Interviewer: The target is the 2'-phosphotransferase of Dreissena polymorpha.

Target sequence: MERDLVKLLRHAGSRDKVGMRQDGYTSLPSLQRHIGGLTEEKLRQIVRVDEKGRFSLKEIDGVLHCRATQGHSKHLGVDLNHKPATSLELAYHGTNRGAWESIKHEGLQRGRRQHIHMAQRPTEEAGIPRSSAITVIIAVDVKKANQRGVEITVSENGVVLSEGPICPCLFRSANDRSGSALDFGCRLHQ

Starting minibinder: NNYYSSQEGRELVRDFRRAAREYRAVLRAIRATGLGPSQLSRPDRRQLDDALEDLEDASWDLQDYQ

Here is the predicted structure of the unmutated complex.
């Protein structure tokens, strides 16, 4: 049920098909039409026990609504009205050596999601998966990005977001699992 | 013991590993041409971009899971 909720709120075919508002909120009655057996009690339980803070509840005109706090597919075009990340110095993107071969020259791009997703902390404390599939950590200079017109914001659950692109010129550093520095450079400034 | 959590975790790991293998295969094929990233044909560029998007998407789902 939780998986179905995440899929619906992040990856619905369109906002209109599920009655999703521009701010990403979808009413409980609408969610119930797409998720069998969903009750208000179950929805509140799912949101309350989710340690990642992936959902937000709001009562709109007396009706309970839910949205994903981040992770939306690009085609949904939601406006989450997040605050600028003006107080952060660094934001961290976890990836692997394979993807790094492209990112080190091309930078970060949002791809299929509406945003590039980053963390406020650099390491396993930032929720690195148990599989240890994440072998490269990129530190993005948030102040420099904002100064160059690359907006960096923070979601309700503390995930750092940008529509990008984030040029390698905006990387402060990139490190492998051992902490060894990795080389990178903007294609335009090589 | 969350049964759904365990099944979801296994699926996310498999999806990530598949995306990583596919991306490596594309990258290897491109390296065999001797061309740099800026010299790729449009079809090769699209293939590389698609594989990278798949890999980064699977990576975020796995990170977001736990």

Designer: The structures here are models, so every effect on binding is a prediction, not a measurement.

Interviewer: What happens with A20E and L27R, in the binder's first helix?

Designer: This variant is a better predicted binder. A20 has no steady contact, whereas E20 grazes the target's N96. R27 rests against the target's E101 as L27 does, and its positive charge may suit that acidic neighbor, though no salt bridge appears. Elsewhere, the binder's Y3 meets the target's P129, and the binder's D50 pairs with the target's R112. Neither change can take sole credit. Both enter the template, the best design so far, on which the next variant is built.

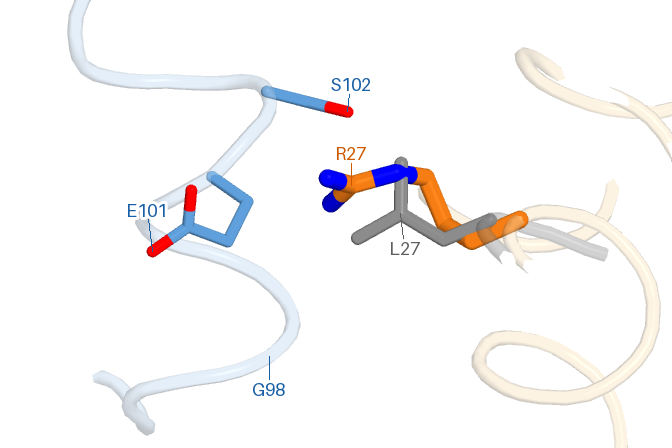
L27R beside the target's G98, E101 and S102, with the old side chain gray, the new one orange and target residues blue. Here and below, any dashes link polar atoms that lie close in one sampled model; the description keeps to bonds found in a majority of the models.

Interviewer: And W60H, in the second helix?

Designer: It is expected to reduce affinity sharply. W60 hydrogen-bonds to the target's Q70 and lies against its H117 and V159. With histidine, no reliable binding pose emerges. The smaller, more polar ring probably cannot cover the same surface, so W60 stays.

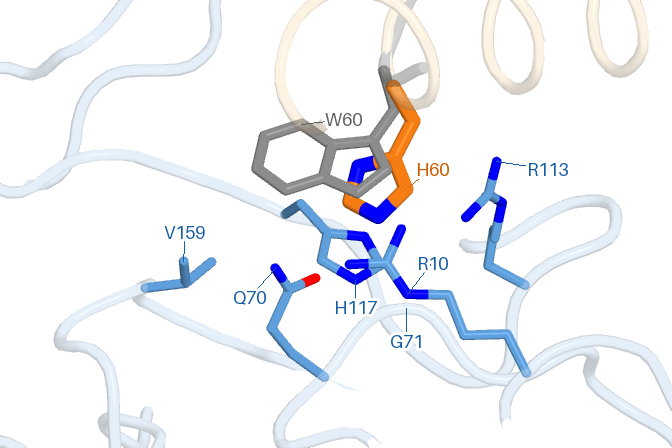
W60H laid onto the template's pose, near the target's Q70, H117 and V159.

Interviewer: What about Y3F with E56Q?

Designer: That is a much poorer predicted binder. In the template, Y3, in the opening loop, touches the target's P129 and S131, while E56, in the second helix, hydrogen-bonds to the target's H93 and T95. The variant has no dependable placement. One change removes a hydroxyl and the other a charge, and their effects cannot be separated here.

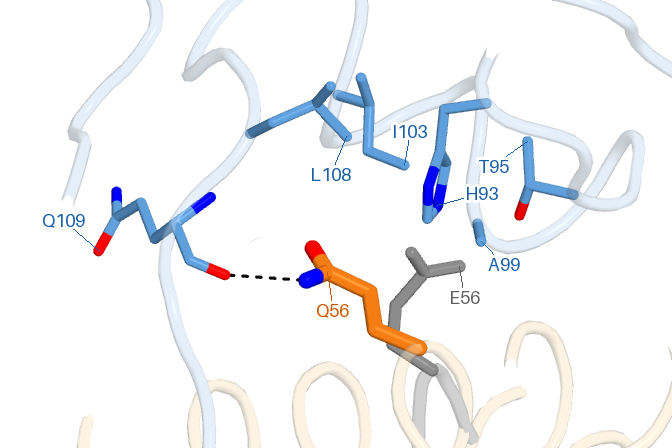
E56Q among the target's H93, T95, A99 and I103.

Interviewer: How does Y65F fare, near the end of the second helix?

Designer: It is predicted to be neutral. Y65 only brushes the target's K52, and F65 has no steady partner. The binder's Y3 also leaves the target's P129, at no evident cost. The hydroxyl at 65 seems to contribute little, and the template keeps its tyrosine.

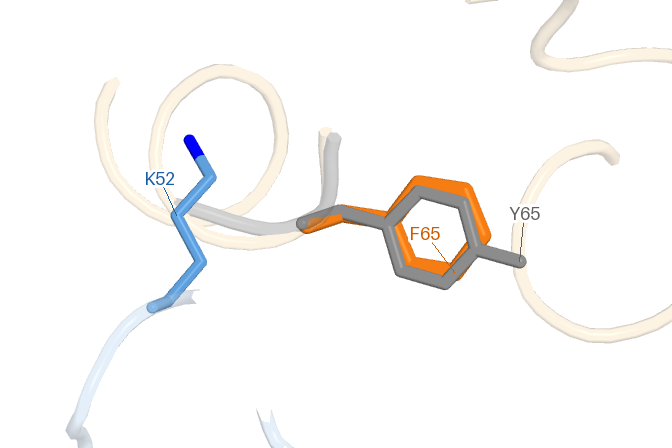
Y65F next to the target's K52.

Interviewer: What does S59L do, in the same helix?

Designer: It is expected to enhance affinity. Serine hardly reaches the target's G94, T95 and I134, but leucine nestles against T95, N96, A133 and I134. The larger nonpolar side chain probably fills space that serine leaves open. Around the target's N96, the binder's E20 gains a hydrogen bond while its F16 and L55 lose contact. Since this change stands alone, the gain is its own, and L59 joins the template.

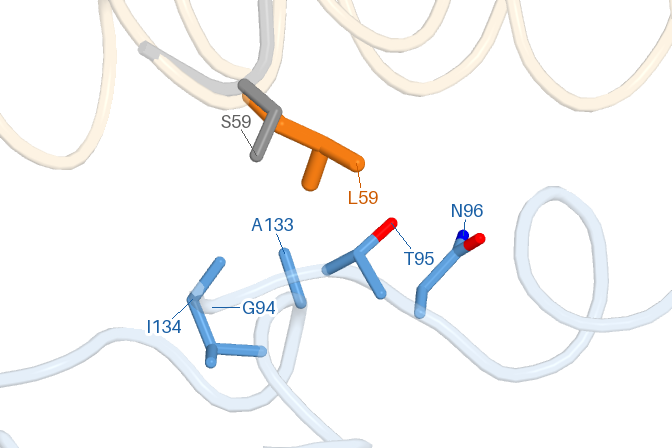
S59L with the target's G94, T95, N96, A133 and I134.

Interviewer: Suppose E56A is combined with L59E.

Designer: The pair is predicted to be strongly deleterious, and the complex cannot be modeled with confidence. Alanine cannot make E56's hydrogen bonds to the target's H93 and T95. Glutamate at 59 would bring a charge to the spot where leucine meets the target's nonpolar A133 and I134. Either could be costly, and the template keeps both residues.

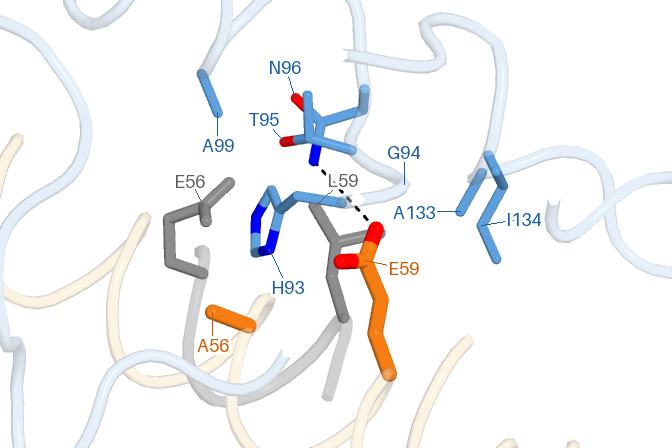
L59E and E56A near the target's H93, T95, N96, A133 and I134.

Interviewer: And E56K by itself?

Designer: Predicted affinity is greatly reduced, again with no reliable pose. Lysine reverses the charge and cannot accept hydrogen bonds from the target's H93 and T95. This isolates position 56 as sensitive. Together with the glutamine and alanine variants, it suggests that the site favors a carboxylate, although those two carry second changes. E56 remains.

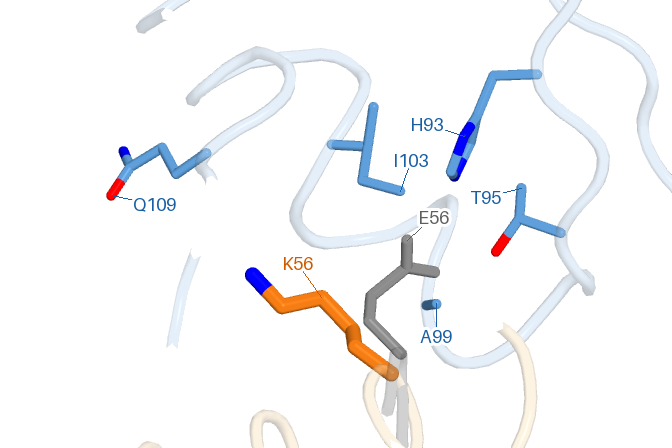
E56K facing the target's H93, T95 and I103.

Interviewer: What comes of D50E and E53Y, earlier in the second helix?

Designer: Together they are predicted to be beneficial. D50 has a hydrogen bond involving backbone with the target's R112, and the longer E50 keeps it while adding a salt bridge. Y53 gives up E53's salt bridge to that arginine but still lies against the target's G111 and R112, and it reaches Q109 with both packing and a hydrogen bond. The binder's W60 also settles against the target's Q70. Plausibly, position 50 takes over the charge pairing while the aromatic ring covers more of this target loop. Both changes go into the template.

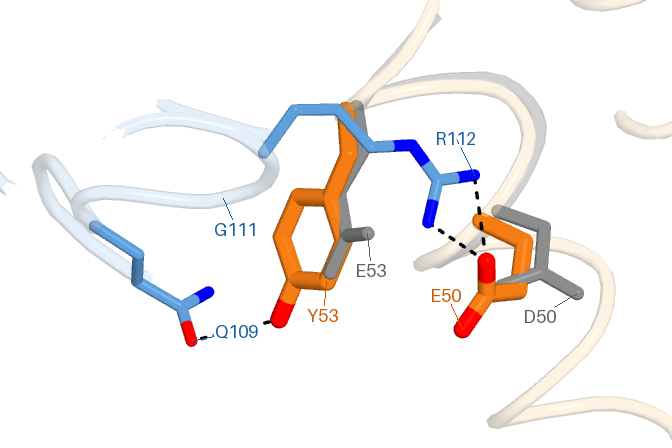
E53Y and D50E along the target's Q109, G111 and R112.

Interviewer: How about D61L and Q63N, toward that helix's far end?

Designer: They make a far poorer predicted binder, with no trustworthy pose. D61 forms a salt bridge with the target's R113, which leucine cannot do. Q63 hydrogen-bonds to the backbone of the target's G94 and touches I134, and asparagine, one carbon shorter, may not reach. Which matters more is unresolved, and neither is kept.

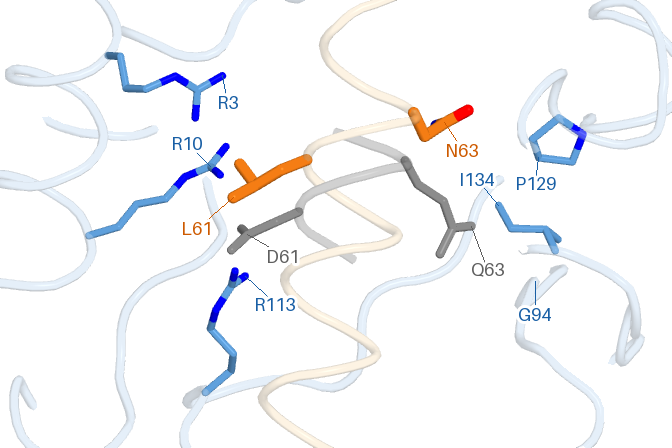
Q63N and D61L, with target residues including G94, R113 and I134.

Interviewer: Where do Y53Q and L59V lead?

Designer: To a large reduction in expected affinity. Q53 touches the target's G111 and hydrogen-bonds to its backbone, but lacks tyrosine's contacts with Q109 and R112. V59 retains only the target's A133, losing T95, N96 and I134. The binder's E50 and D57 also let go of the target's R112. Both smaller side chains seem to leave surface uncovered, so the template is unchanged.

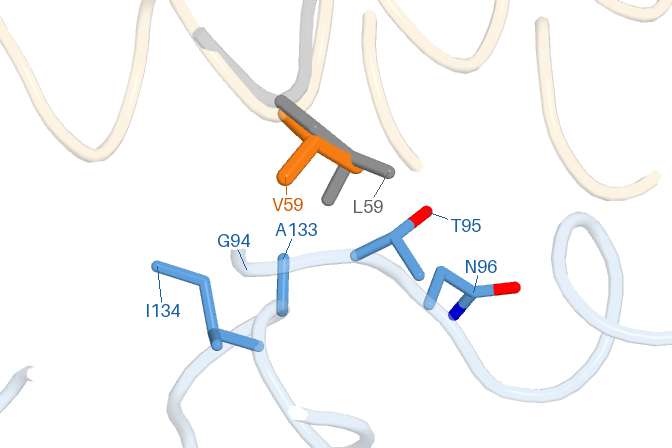
L59V with the target's T95, N96, A133 and I134.

Interviewer: What about R45K and D49E, both in the second helix?

Designer: Although both preserve charge, they are predicted to be highly deleterious, and the pose becomes uncertain. In the template, R45 forms a salt bridge with the target's E106 while sitting near the like-charged R187, and D49 lies close to that same E106. Lysine might pair less well, or a longer acid might increase repulsion, but the contacts do not settle it. Both are dropped.

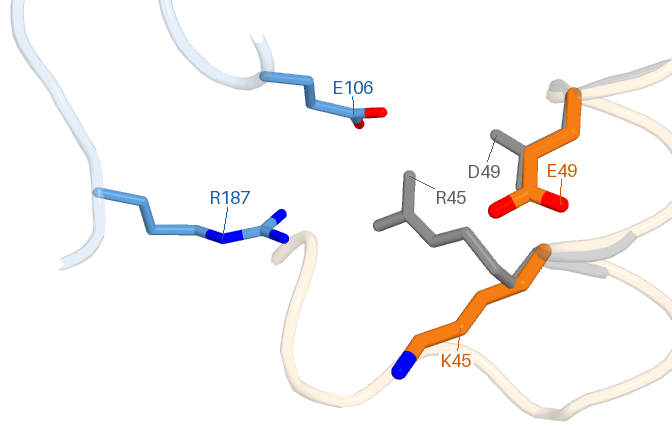
R45K and D49E laid onto the template's pose, near the target's E106 and R187.

Interviewer: And R45W with L52G?

Designer: This too is a much poorer predicted binder, without a credible placement. Tryptophan cannot form the salt bridge to the target's E106. Glycine removes the side chain that L52 presses against the target's A99 and S102, and it tends to destabilize helices. Either could explain the result, and the template stays as it is.

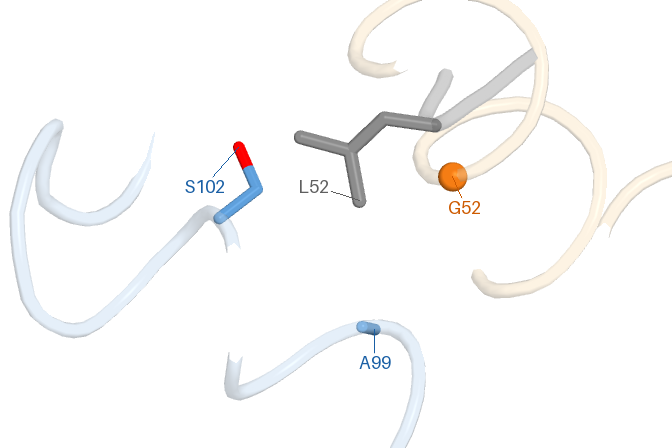
L52G opposite the target's A99 and S102.

Interviewer: What happens with R45Q and D57N?

Designer: They are expected to reduce affinity substantially. Q45 holds the target's E106 by a hydrogen bond in place of a salt bridge. D57 lies against the target's R112 and pairs with R113, whereas N57 just touches R113 and hydrogen-bonds to the backbone of R110. Neighbors shift as well: the binder's L52 gains the target's I103, the binder's Y53 trades its Q109 hydrogen bond and R112 contact for the target's G107 and L108, and the binder's E50 loses its hydrogen bond to R112. The new contacts apparently do not make up for the lost charge pairs, and neither change is adopted.

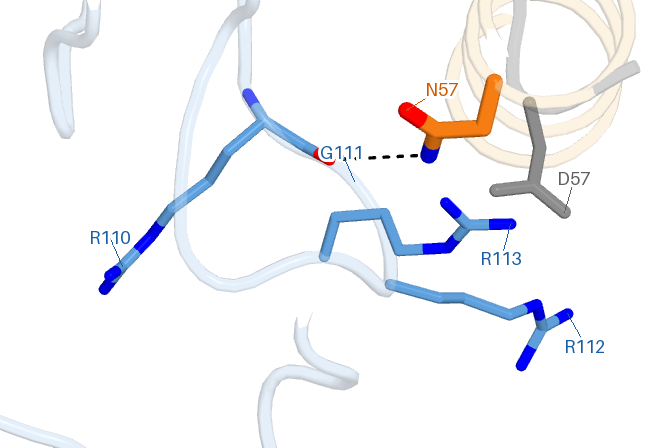
D57N beside the target's R110, G111, R112 and R113.

Interviewer: How do R27A and Y53E compare with the template?

Designer: The variant is a far poorer predicted binder. A27 no longer reaches the target's E101. E53 touches only the target's G111, without regaining the salt bridge it has in earlier designs. The binder's E50 and D57 lose the target's R112, although W60 picks up R113. Similar losses at R112 accompany Y53Q, so tyrosine may help organize this loop, but both variants include another change. R27 and Y53 stay.

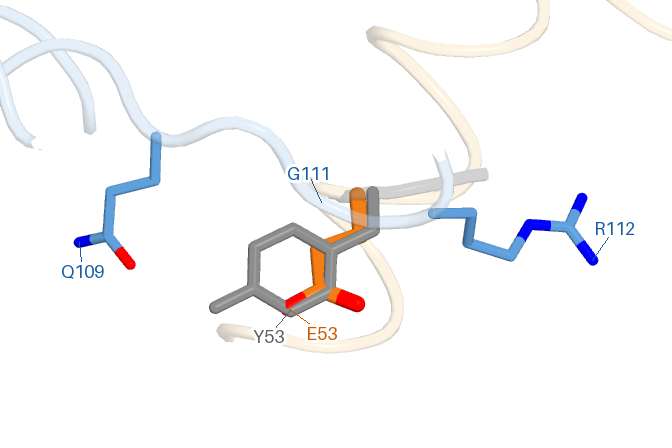
Y53E against the target's Q109, G111 and R112.

Interviewer: And L59I with D64E?

Designer: That combination is predicted to be deleterious, though less severely. I59 keeps the target's T95 and N96 but loses A133 and I134. Like D64, E64 forms a salt bridge with the target's R10 and a hydrogen bond with Q70, and it adds contact with the target's R54. Farther off, the binder's P37 meets the target's R187, while E50 and Y53 lose some of their hold around R112. Isoleucine, like valine, branches next to the backbone and may fit this site less well than leucine, though E64 could contribute. Neither is retained.

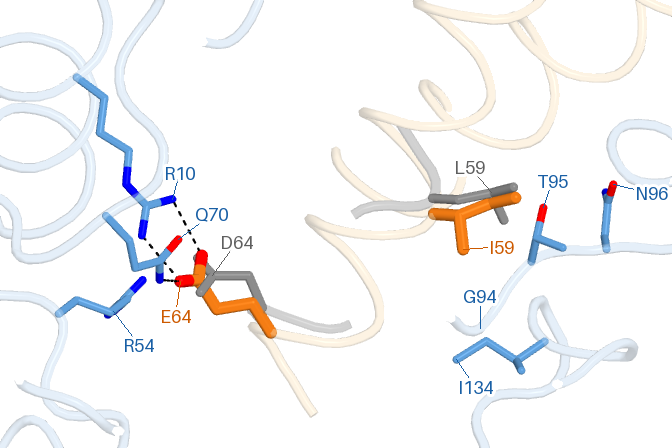
L59I and D64E, with the target's R10, R54, Q70, T95, N96 and I134.

Interviewer: What about E11P and E50P, one in each helix?

Designer: A large reduction in affinity is expected, and no convincing pose is found. E11 forms a salt bridge with the target's R3, and E50 does so with R112. Proline removes those charges and, lacking a backbone amide hydrogen, may disrupt both helices. The template keeps its glutamates.

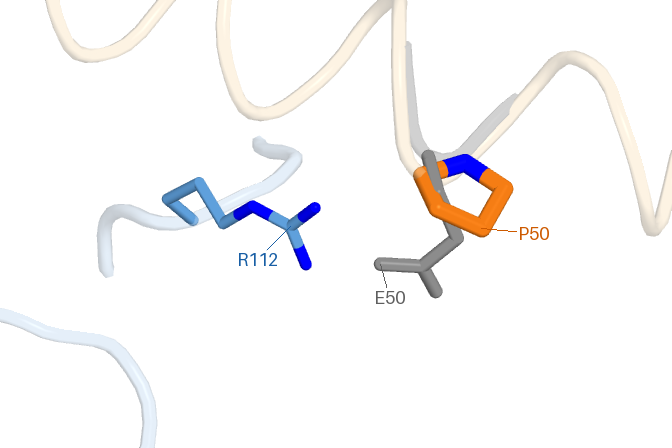
E50P laid onto the template's pose, beside the target's R112.

Interviewer: Which design is best overall?

Designer: The template carrying A20E, L27R, D50E, E53Y and S59L. It is a far better predicted binder than the starting design, and its interface is modeled with confidence.

Final sequence: NNYYSSQEGRELVRDFRRAEREYRAVRRAIRATGLGPSQLSRPDRRQLDEALYDLEDALWDLQDYQ

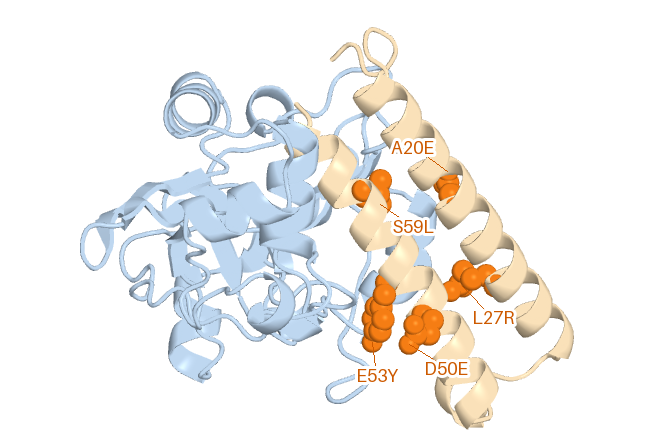
The final complex, with the target pale blue, the binder pale orange and side chains that differ from the start as orange spheres.

Interviewer: So what does this target want from a binder?

Designer: The predictions favor an interface carried mainly by the second helix. Single changes give the clearest evidence: glutamate at 56 for the target's H93 and T95, leucine at 59 for the patch around its A133 and I134, and tryptophan at 60 for its Q70, H117 and V159.

Paired changes give more tentative support to tyrosine at 53 along the target's Q109 to R112, acids at 50, 57 and 61 facing its R112 and R113, and arginine at 45 facing its E106. The same goes for leucine at 52, glutamine at 63 and, in the first helix, glutamate at 20 and arginine at 27. Position 65 tolerates phenylalanine.

The models argue against shrinking the packing side chains, removing or reversing paired charges, and placing proline or glycine within the helices. Even similar residues deserve caution, since reach and shape appear to matter here alongside charge.